# Antibody Fv variants against the CBM20 domain of glucoamylase ARB_02327-1

The target was the CBM20 carbohydrate-binding domain of glucoamylase ARB_02327-1 from *Arthroderma benhamiae*. The site comprised several strands and adjoining loops, with arginines lying among nonpolar side chains.

Target sequence: TALPTKNNVRFRLLATTQVGEDVFLVGSIPELGSWDVKKAVPLNADIYADNCHQWYVDIELPTAVAFEYKFIRKRGGEVVWEQDPNRKYTVPQTCGVSGAIKRDTWR

Starting Fv: VH: QITLKESGPTLVKPTQTLTLTCTVSGFSLTSRVVHWIRQPPGKALEWLGVIHAKGNTDYNAAFMSRLTITKDNSKNQVVLTMNNMDPVDTATYYCARDSPVTYALDYWGQGTLVTVSS VL: DIQMTQSPSSLSASVGDRVTITCKASQDILDHVAWYQQKPGKAPKLLIYDASHLSTGVPDRFSGSGYGTDFTFTISSLQPEDIATYFCQQFNQTKLTFGQGTKLEIK

Predicted starting complex, target first:
């Protein structure tokens, strides 16, 4: 019986943004663009509201691989990175268990 | 405005295959995730499985040998197929949408009671 | 599997009373708990997520708290329309599990 090699991860981010600004996830592994801003994963803001500045994205990532990531904001060609240090995560690899939630707040 | 509705047979004989359809309105299956849950009479809710926005599925291990969940994004339908039904599978079956930030279920269908008997 | 054990299984209280229901998870689930109300013959209705956040349109007499394994759901002043069965649910992983329920009756 093989352990799962990939798992769905739901990233949730609280971040205050301006009109026309979008949020992306970029990180050290290929699925997160290998730190290339052009390959960053866009987050969804369809539930963003004045009382809850919520961004989110589901992405299937390799299990048991430690990686680093940051969020970035893009507006009119300009990119703003989250402050240091990089966030660190390892997607859980548990027999018979799938799905993970990673909760973050923009720093 | 956001609705989910289960439809299909309400009486199934043992060994037959159950097919239930969840028809959704007010949101897109290309972006939102739908789960199937059942509740045997007088008992706790049991999660059956989920179909993710990209079409990949996760199933409860107890049912995975006989359970298939599919969807058709253009028809706004999520379909549950459960083979080899048994009287113990008698339950109210629900489809429900998960929250985009959690796996909590923010909208539920009304449910459909499926009775499995001879 | 993560088991959710609810207490009590049934409860009888008067209008205006403070009602408390508890739920214990078999392992650390952070604050990844939801609470539902289910009236007879109806589907569950989401009341609380992330242990303490009220879902949209839910009266503020409902509240929740907890972190880790022990969670509490409270109705601050019981109303006649609160007759229902209440369930906790963990969402720490995609395989959702529910408490067995607490049936609440009004004296």
């Amino acid at each position: 019986t093989a352990l799962p090699t990939k798992n769905n991860v739901r990233f949730r981010l609280l971040a205050t943004t301006q009109v026309g600004e979008d949020v992306f996830l970029v990180g050290s592994i290929p699925e997160l663009g290998s730190w290339d801003v052009k390959k960053a994963v866009p987050l969804n803001a369809d539930i963003y509201a004045d009382n809850c500045h919520q961004w989110y994205v589901d992405i299937e990532l390799p299990t048991a691989v430690a990686f680093e990531y940051k969020f970035i904001r893009k507006r009119g060609g300009e990119v703003v990175w989250e402050q240091d240090p990089n966030r660190k995560y390892t997607v859980p690899q548990t027999c018979g268990v799938s799905g993970a939630i990673k909760r973050d707040t923009w720093r | 405005q956001i609705t989910l509705k289960e439809s299909g047979p309400t009486l199934v004989k043992p060994t037959q295959t159950l097919t239930l359809t969840c028809t959704v309105s007010g949101f897109s299956l290309t972006s939102r995730v739908v789960h199937w849950i059942r509740q045997p009479p007088g008992k706790a809710l049991e999660w059956l499985g989920v179909i993710h926005a990209k079409g990949n599925t996760d199933y409860n291990a107890a049912f995975m040998s006989r359970l298939t969940i599919t969807k058709d994004n253009s028809k706004n339908q999520v379909v549950l197929t459960m083979n080899n039904m048994d009287p113990v599978d008698t339950a109210t079956y629900y489809c429900a949408r998960d929250s985009p930030v959690t796996y909590a279920l923010d909208y539920w269908g009304q449910g459909t009671l499926v009775t499995v008997s001879s | 599997d993560i088991q959710m054990t609810q207490s009590p299984s049934s409860l009888s209280a008067s209008v205006g009373d403070r009602v408390t229901i508890t739920c214990k998870a078999s392992q650390d689930i952070l604050d990844h708990v939801a609470w539902y109300q289910q009236k007879p013959g109806k589907a569950p209705k989401l009341l609380i997520y992330d242990a303490s956040h009220l879902s949209t349109g839910v009266p503020d007499r409902f509240s929740g708290s907890g972190y880790g394994t022990d969670f509490t759901f409270t109705i601050s002043s019981l109303q006649p329309e609160d007759i229902a069965t209440y369930f906790c649910q963990q969402f720490n992983q995609t395989k959702l599990t529910f408490g067995q329920g607490t049936k609440l009756e009004i004296k």

All structures and outcomes were computed predictions, and nothing was measured. Binder residues carry H: (heavy) or L: (light), target residues have no prefix, and numbering is sequential along each chain.

Initially, H:Asp98 formed a salt bridge with Arg10, L:Asp31 with Arg103, and L:Asp50 with Arg12 and Arg103. CDR-H3 also covered Ile47, Tyr56 and Ile101. Each trial was compared with the working design, the best so far, and its swaps were kept only where stated.

## Trial 1: H:p.Asp58Tyr/H:p.Ser99Asp

Predicted binding was stronger, and both swaps were kept. In CDR-H2, H:Asp58 had only grazed Ser98, whereas the longer tyrosine lay against Asn8 and hydrogen-bonded to its backbone and to Glu60. H:Asp99 preserved serine's backbone bond to Arg10. The tyrosine's reach may have outweighed lost CDR-L3 contacts, although neither swap was tested alone.

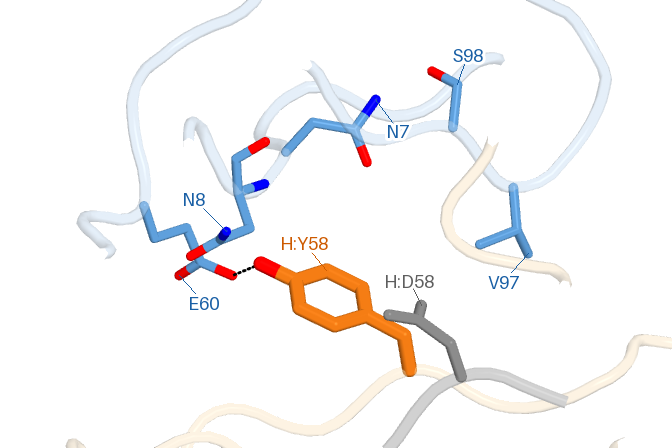
H:p.Asp58Tyr near Asn8, Glu60 and Ser98, with the old side chain gray, the new one orange and target residues blue. In every panel, a dashed line is a polar contact in that particular model; a bond that most other predictions lack is treated as absent in the text.

## Trial 2: H:p.Arg32Leu/L:p.Thr94Tyr

This variant was predicted to bind far worse. H:Arg32 had bordered Asp46, and L:Thr94 the Val97–Gly99 loop. Lost charge or added bulk could have been responsible, but the new pose was too uncertain to interpret.

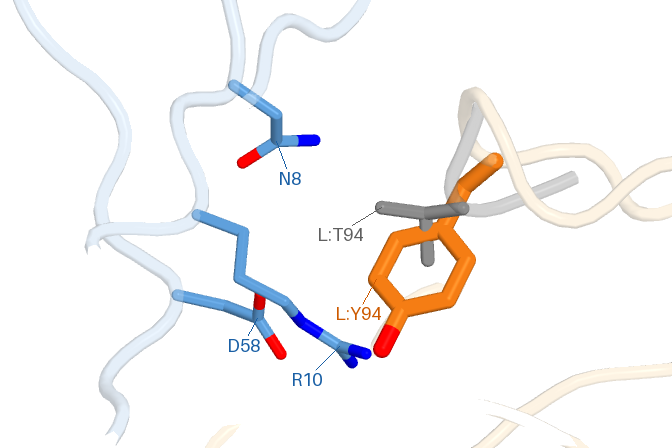
L:p.Thr94Tyr with target Asn8, Arg10 and Asp58, the previous binder superposed on the new pose.

## Trial 3: H:p.Tyr58Lys/L:p.His32Tyr

The pair weakened predicted binding. H:Lys58 bonded to the Lys6 backbone, giving up tyrosine's bonds to Asn8 and Glu60. In CDR-L1, L:Tyr32 leaned on Arg103, whereas histidine had met Ile101. Either shift could explain the decline.

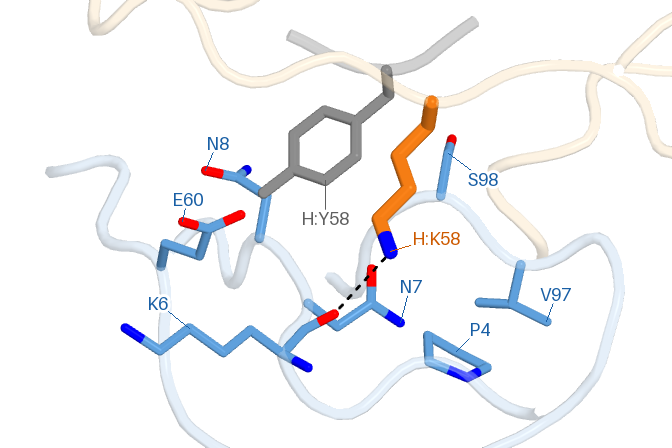
H:p.Tyr58Lys near Lys6, Asn8 and Glu60.

## Trial 4: H:p.Asp99Arg/H:p.Pro100Gly/H:p.Val101Ala

These CDR-H3 swaps strengthened predicted binding and entered the working design. H:Arg99 and H:Gly100 lost their predecessors' backbone bonds to Arg10, and proline's packing against Ile47 and Tyr56 faded. H:Ala101 kept the backbone bond to Arg12 and rested against Gln54 and Tyr56. A smaller, more flexible loop tip may have fitted better, but the contacts alone did not explain the gain.

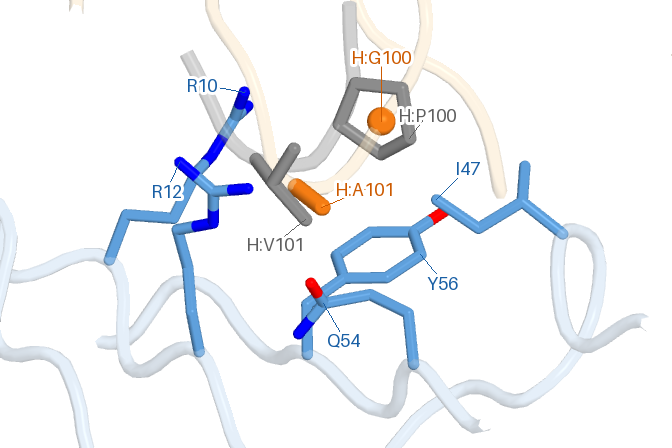
H:p.Pro100Gly/H:p.Val101Ala among Arg10, Arg12, Gln54 and Tyr56.

## Trial 5: L:p.His32Trp/L:p.Thr94Tyr

With these larger aromatics, predicted binding was weaker. L:Trp32 covered Ile101 and Arg103 but lacked histidine's hydrogen bond to Arg103. L:Tyr94 exchanged threonine's bond to the Gly99 backbone for bonds to Asn8. The new contacts apparently did not compensate, perhaps because bulk suited this edge poorly.

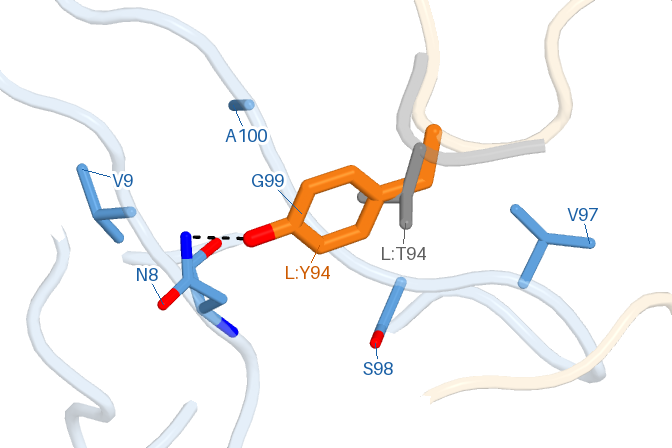
L:p.Thr94Tyr beside Asn8, Ser98 and Gly99.

## Trial 6: H:p.Tyr58Asp/L:p.Lys95Pro

The resulting Fv was predicted to bind worse. H:Asp58 bonded to Ser98 in place of tyrosine's partners, Asn8 and Glu60. L:Pro95 lost lysine's packing against Val97 and may also have constrained the CDR-L3 backbone.

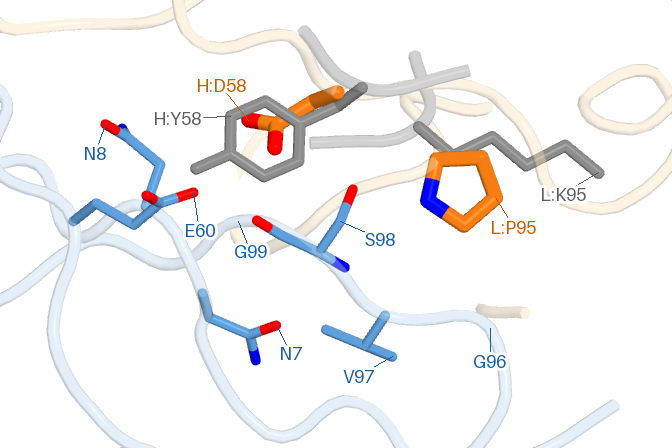
H:p.Tyr58Asp/L:p.Lys95Pro near Asn8, Val97 and Ser98.

## Trial 7: H:p.Tyr58Asn/L:p.Lys95Pro

Predicted binding was much weaker. H:Asn58 likewise left Asn8 and Glu60 for Ser98, and L:Pro95 again only skimmed Gly96. Since this variant differed from the preceding one only at H:58, aspartate appeared preferable to asparagine in this setting, for reasons the similar contacts left unclear.

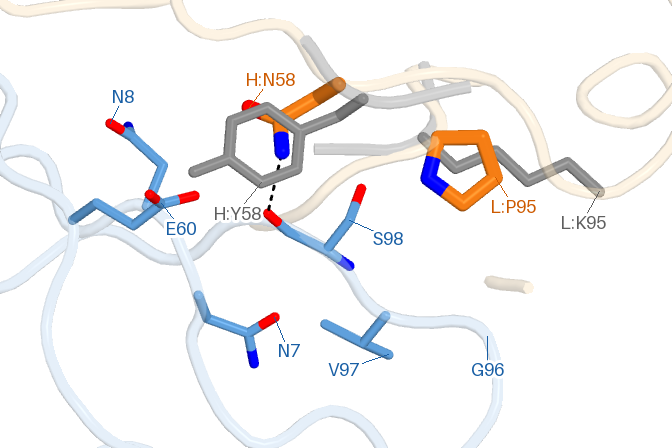
H:p.Tyr58Asn/L:p.Lys95Pro near Asn8, Gly96 and Ser98.

## Trial 8: H:p.His52Tyr/H:p.Tyr58Asp

A slight gain in predicted binding carried both swaps forward. H:Tyr52 lost histidine's hydrogen bond to target Asp58 but packed against both that residue and Asn8, while H:Asp58 made only marginal contact. The new ring plausibly took over coverage of Asn8, making tyrosine at H:58 dispensable.

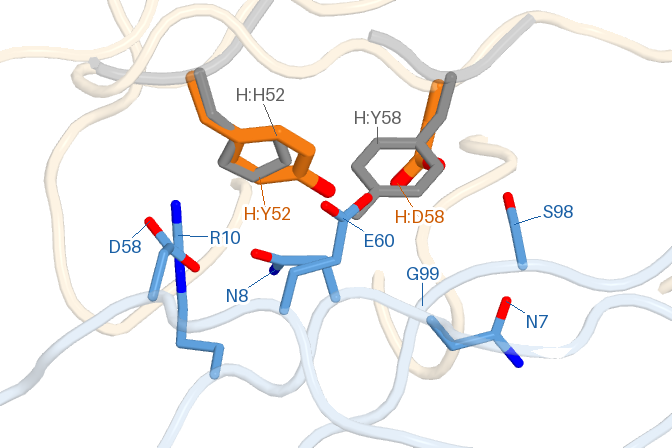
H:p.His52Tyr/H:p.Tyr58Asp with target Asn8, Asp58 and Glu60.

## Trial 9: H:p.Val33Glu/L:p.Asp31Tyr/L:p.His32Ile

The triple variant was predicted to bind far worse, and it could not be placed reliably. The light-chain swaps removed side chains that had held Arg103 through a salt bridge and a hydrogen bond. H:Glu33 added an acid where valine had approached target Asp58, so repulsion was another possible cause.

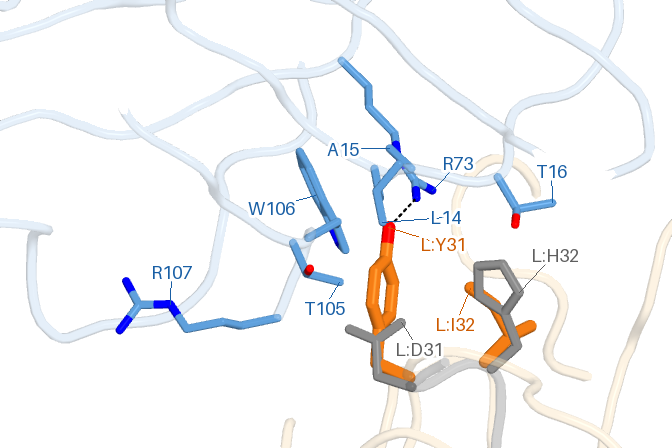
L:p.Asp31Tyr/L:p.His32Ile with Arg73, Trp106 and Arg107, the previous binder superposed on the new pose.

## Trial 10: L:p.His32Gly/L:p.Ser55His

Predicted binding became slightly stronger, and the working design took both swaps. L:Gly32 gave up histidine's packing against Ile101 and its bond to Arg103, but the L:Ile29 backbone now bonded to Arg103, suggesting that CDR-L1 had room to adjust. Neither residue at L:55 contacted the target consistently, though an indirect effect remained possible.

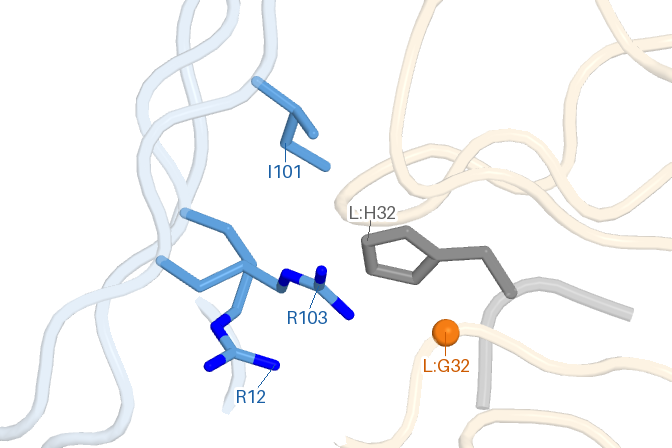
L:p.His32Gly beside Ile101 and Arg103.

## Trial 11: H:p.Ala101Gly/L:p.Phe91Glu

This variant was predicted to bind slightly better and became the working design. H:Gly101 traded alanine's packing against Arg12, Gln54 and Tyr56 for a backbone bond to Arg10, while H:Asn56 and H:Asp58 gained bonds to Asn8. Like phenylalanine, L:Glu91 only brushed Ile101 and Arg103, but its charge may have complemented this basic surface.

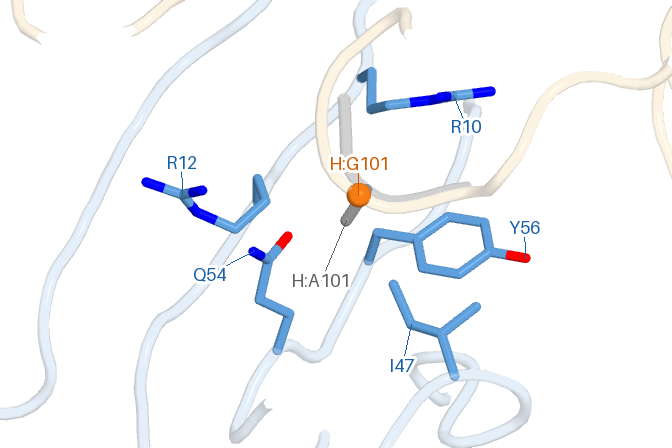
H:p.Ala101Gly among Arg10, Arg12, Gln54 and Tyr56.

## Trial 12: H:p.Arg99Leu/L:p.Gln93Tyr

Weaker predicted binding followed these swaps. H:Leu99 stayed peripheral near Ile47, as arginine had, and L:Tyr93 reached Ala100 where glutamine had grazed Gly99. The cost may have arisen elsewhere, since H:Asn56 and H:Asp58 lost their bonds to Asn8.

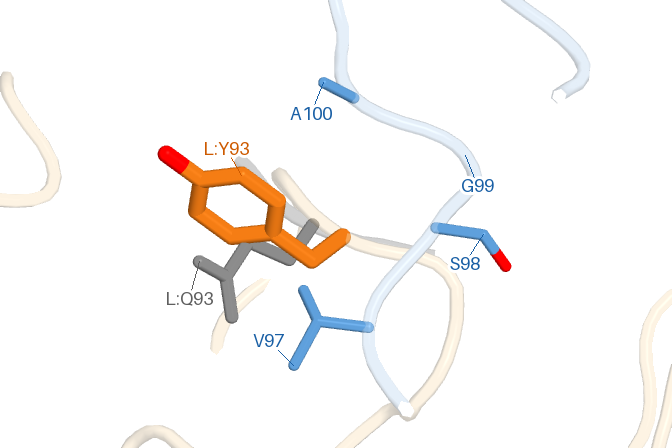
L:p.Gln93Tyr beside Gly99 and Ala100.

## Trial 13: H:p.Asp58Ser/H:p.Gly101Ala

This combination was predicted to bind worse. H:Ser58 still bonded to Asn8 but lacked aspartate's packing against Asn8 and Ser98. H:Ala101 regained its earlier packing in place of glycine's bond to Arg10. A salt bridge between H:Arg32 and Asp46 also disappeared, which may have contributed.

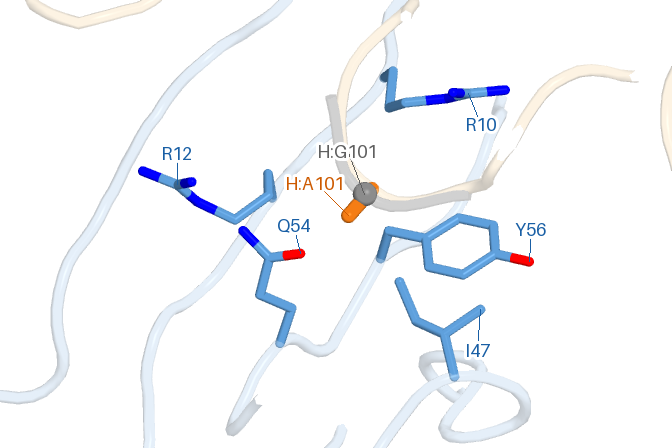
H:p.Gly101Ala among Arg10, Arg12, Gln54 and Tyr56.

## Trial 14: H:p.Val33Pro/H:p.Arg99Pro

The prolines weakened predicted binding. H:Pro33 remained as marginal as valine, while H:Pro99 met Tyr48, which arginine had not. The H:Arg32 salt bridge and the bonds from H:Asn56 and H:Asp58 to Asn8 were lost, possibly because stiffer backbones repositioned the loops.

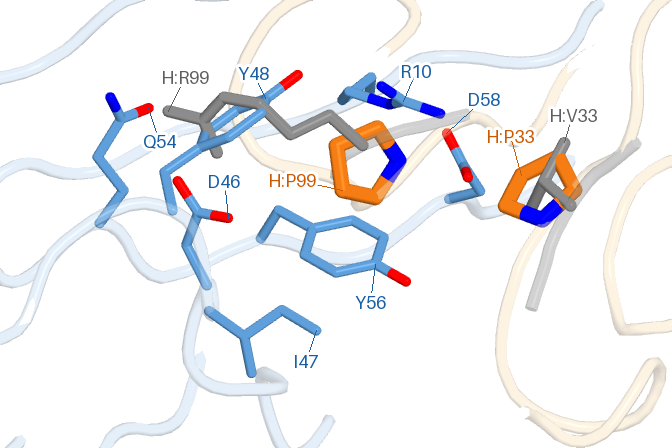
H:p.Val33Pro/H:p.Arg99Pro near Asp46, Tyr48 and Tyr56.

## Trial 15: H:p.Tyr103Met/L:p.Asp31Glu

Predicted binding was essentially unchanged, so the working design stood. H:Met103 lay along Arg10 and Ile101 without tyrosine's bond to the Ala100 backbone. The longer L:Glu31 kept the salt bridge to Arg103 and added one to Arg12. Preserving both packing and charge probably made the pair tolerable.

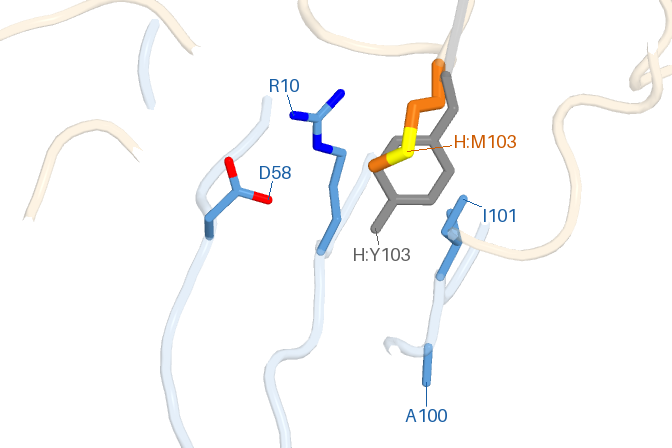
H:p.Tyr103Met beside Arg10, Ala100 and Ile101.

## Trial 16: L:p.Asp31Tyr/L:p.His53Tyr

The double tyrosine variant was predicted to bind worse. L:Tyr31 bonded to Arg12 and rested on Arg103 but could not replace aspartate's salt bridge. L:Tyr53 met Cys52, whereas histidine had skimmed Asn51. The lost charge pairing was a plausible cause, though it was not isolated.

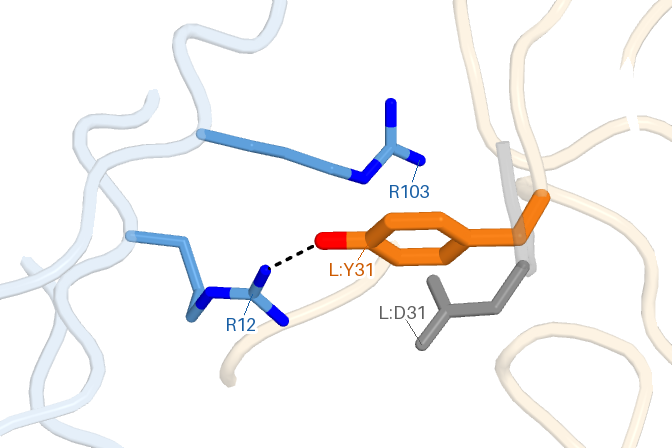
L:p.Asp31Tyr beside Arg12 and Arg103.

## Trial 17: H:p.Arg99Leu/H:p.Gly101Lys

Predicted binding was weaker with this pair. H:Leu99 again made little contact. H:Lys101 bonded through its backbone to Arg12 instead of Arg10 and brought a positive charge close to Arg12, which probably incurred repulsion.

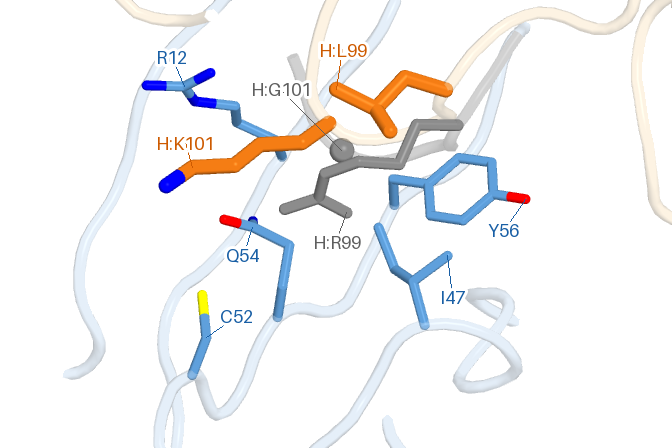
H:p.Arg99Leu/H:p.Gly101Lys near Arg12, Ile47 and Gln54.

## Trial 18: H:p.Val33Leu/L:p.Gln93Ser

These swaps left predicted binding about level and were not kept. Like their predecessors, H:Leu33 only grazed target Arg10 and Asp58, and L:Ser93 hardly reached Gly99, consistent with modest changes being tolerated at the rim.

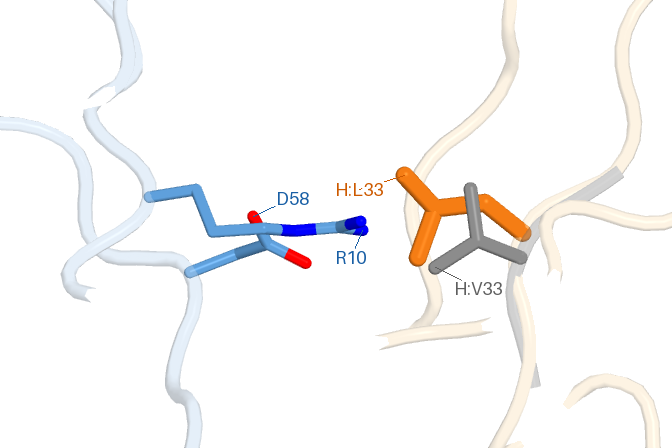
H:p.Val33Leu near target Arg10 and Asp58.

## The final design and the target's preferences

The best design overall came from trial 11 and was predicted to bind far better than the start. It carried H:p.His52Tyr/H:p.Ser99Arg/H:p.Pro100Gly/H:p.Val101Gly and L:p.His32Gly/L:p.Ser55His/L:p.Phe91Glu, and its interface was modelled with confidence.

Final Fv: VH: QITLKESGPTLVKPTQTLTLTCTVSGFSLTSRVVHWIRQPPGKALEWLGVIYAKGNTDYNAAFMSRLTITKDNSKNQVVLTMNNMDPVDTATYYCARDRGGTYALDYWGQGTLVTVSS VL: DIQMTQSPSSLSASVGDRVTITCKASQDILDGVAWYQQKPGKAPKLLIYDASHLHTGVPDRFSGSGYGTDFTFTISSLQPEDIATYFCQQENQTKLTFGQGTKLEIK

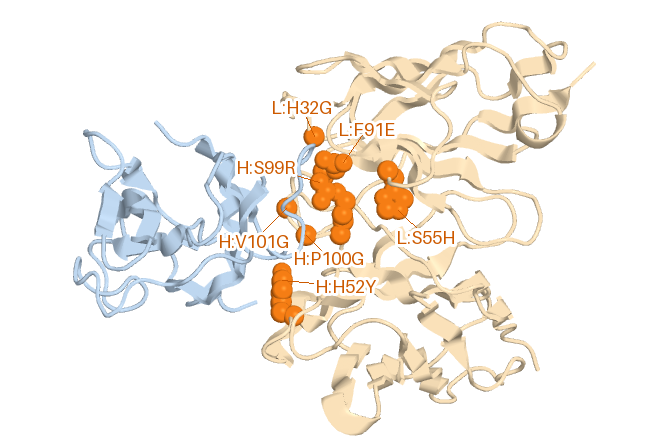
The final complex, with the target pale blue, the binder pale orange and side chains differing from the start as orange spheres.

The predictions favored complementary charges: H:Asp98 against Arg10, aspartate or glutamate at L:31 against Arg103, and H:Arg32 against Asp46. Around Asn8, they favored a tyrosine at H:52 or H:58, with H:Tyr52 supported by hydrogen bonds from H:Asn56 and H:Asp58. Tyrosine or methionine at H:103 covered Arg10, H:Thr102 and L:Asn92 covered Ile101, and the compact L:Thr94 paired with the Gly99 backbone. Small residues were preferred at H:100, H:101 and L:32.

Because swaps were always combined, these preferences remained inferences. On that basis, the predictions argued against losing the acid at L:31, placing lysine near Arg12, putting large aromatics at L:32 or L:94, replacing H:Arg99 with leucine, and introducing proline at H:33, H:99 or L:95.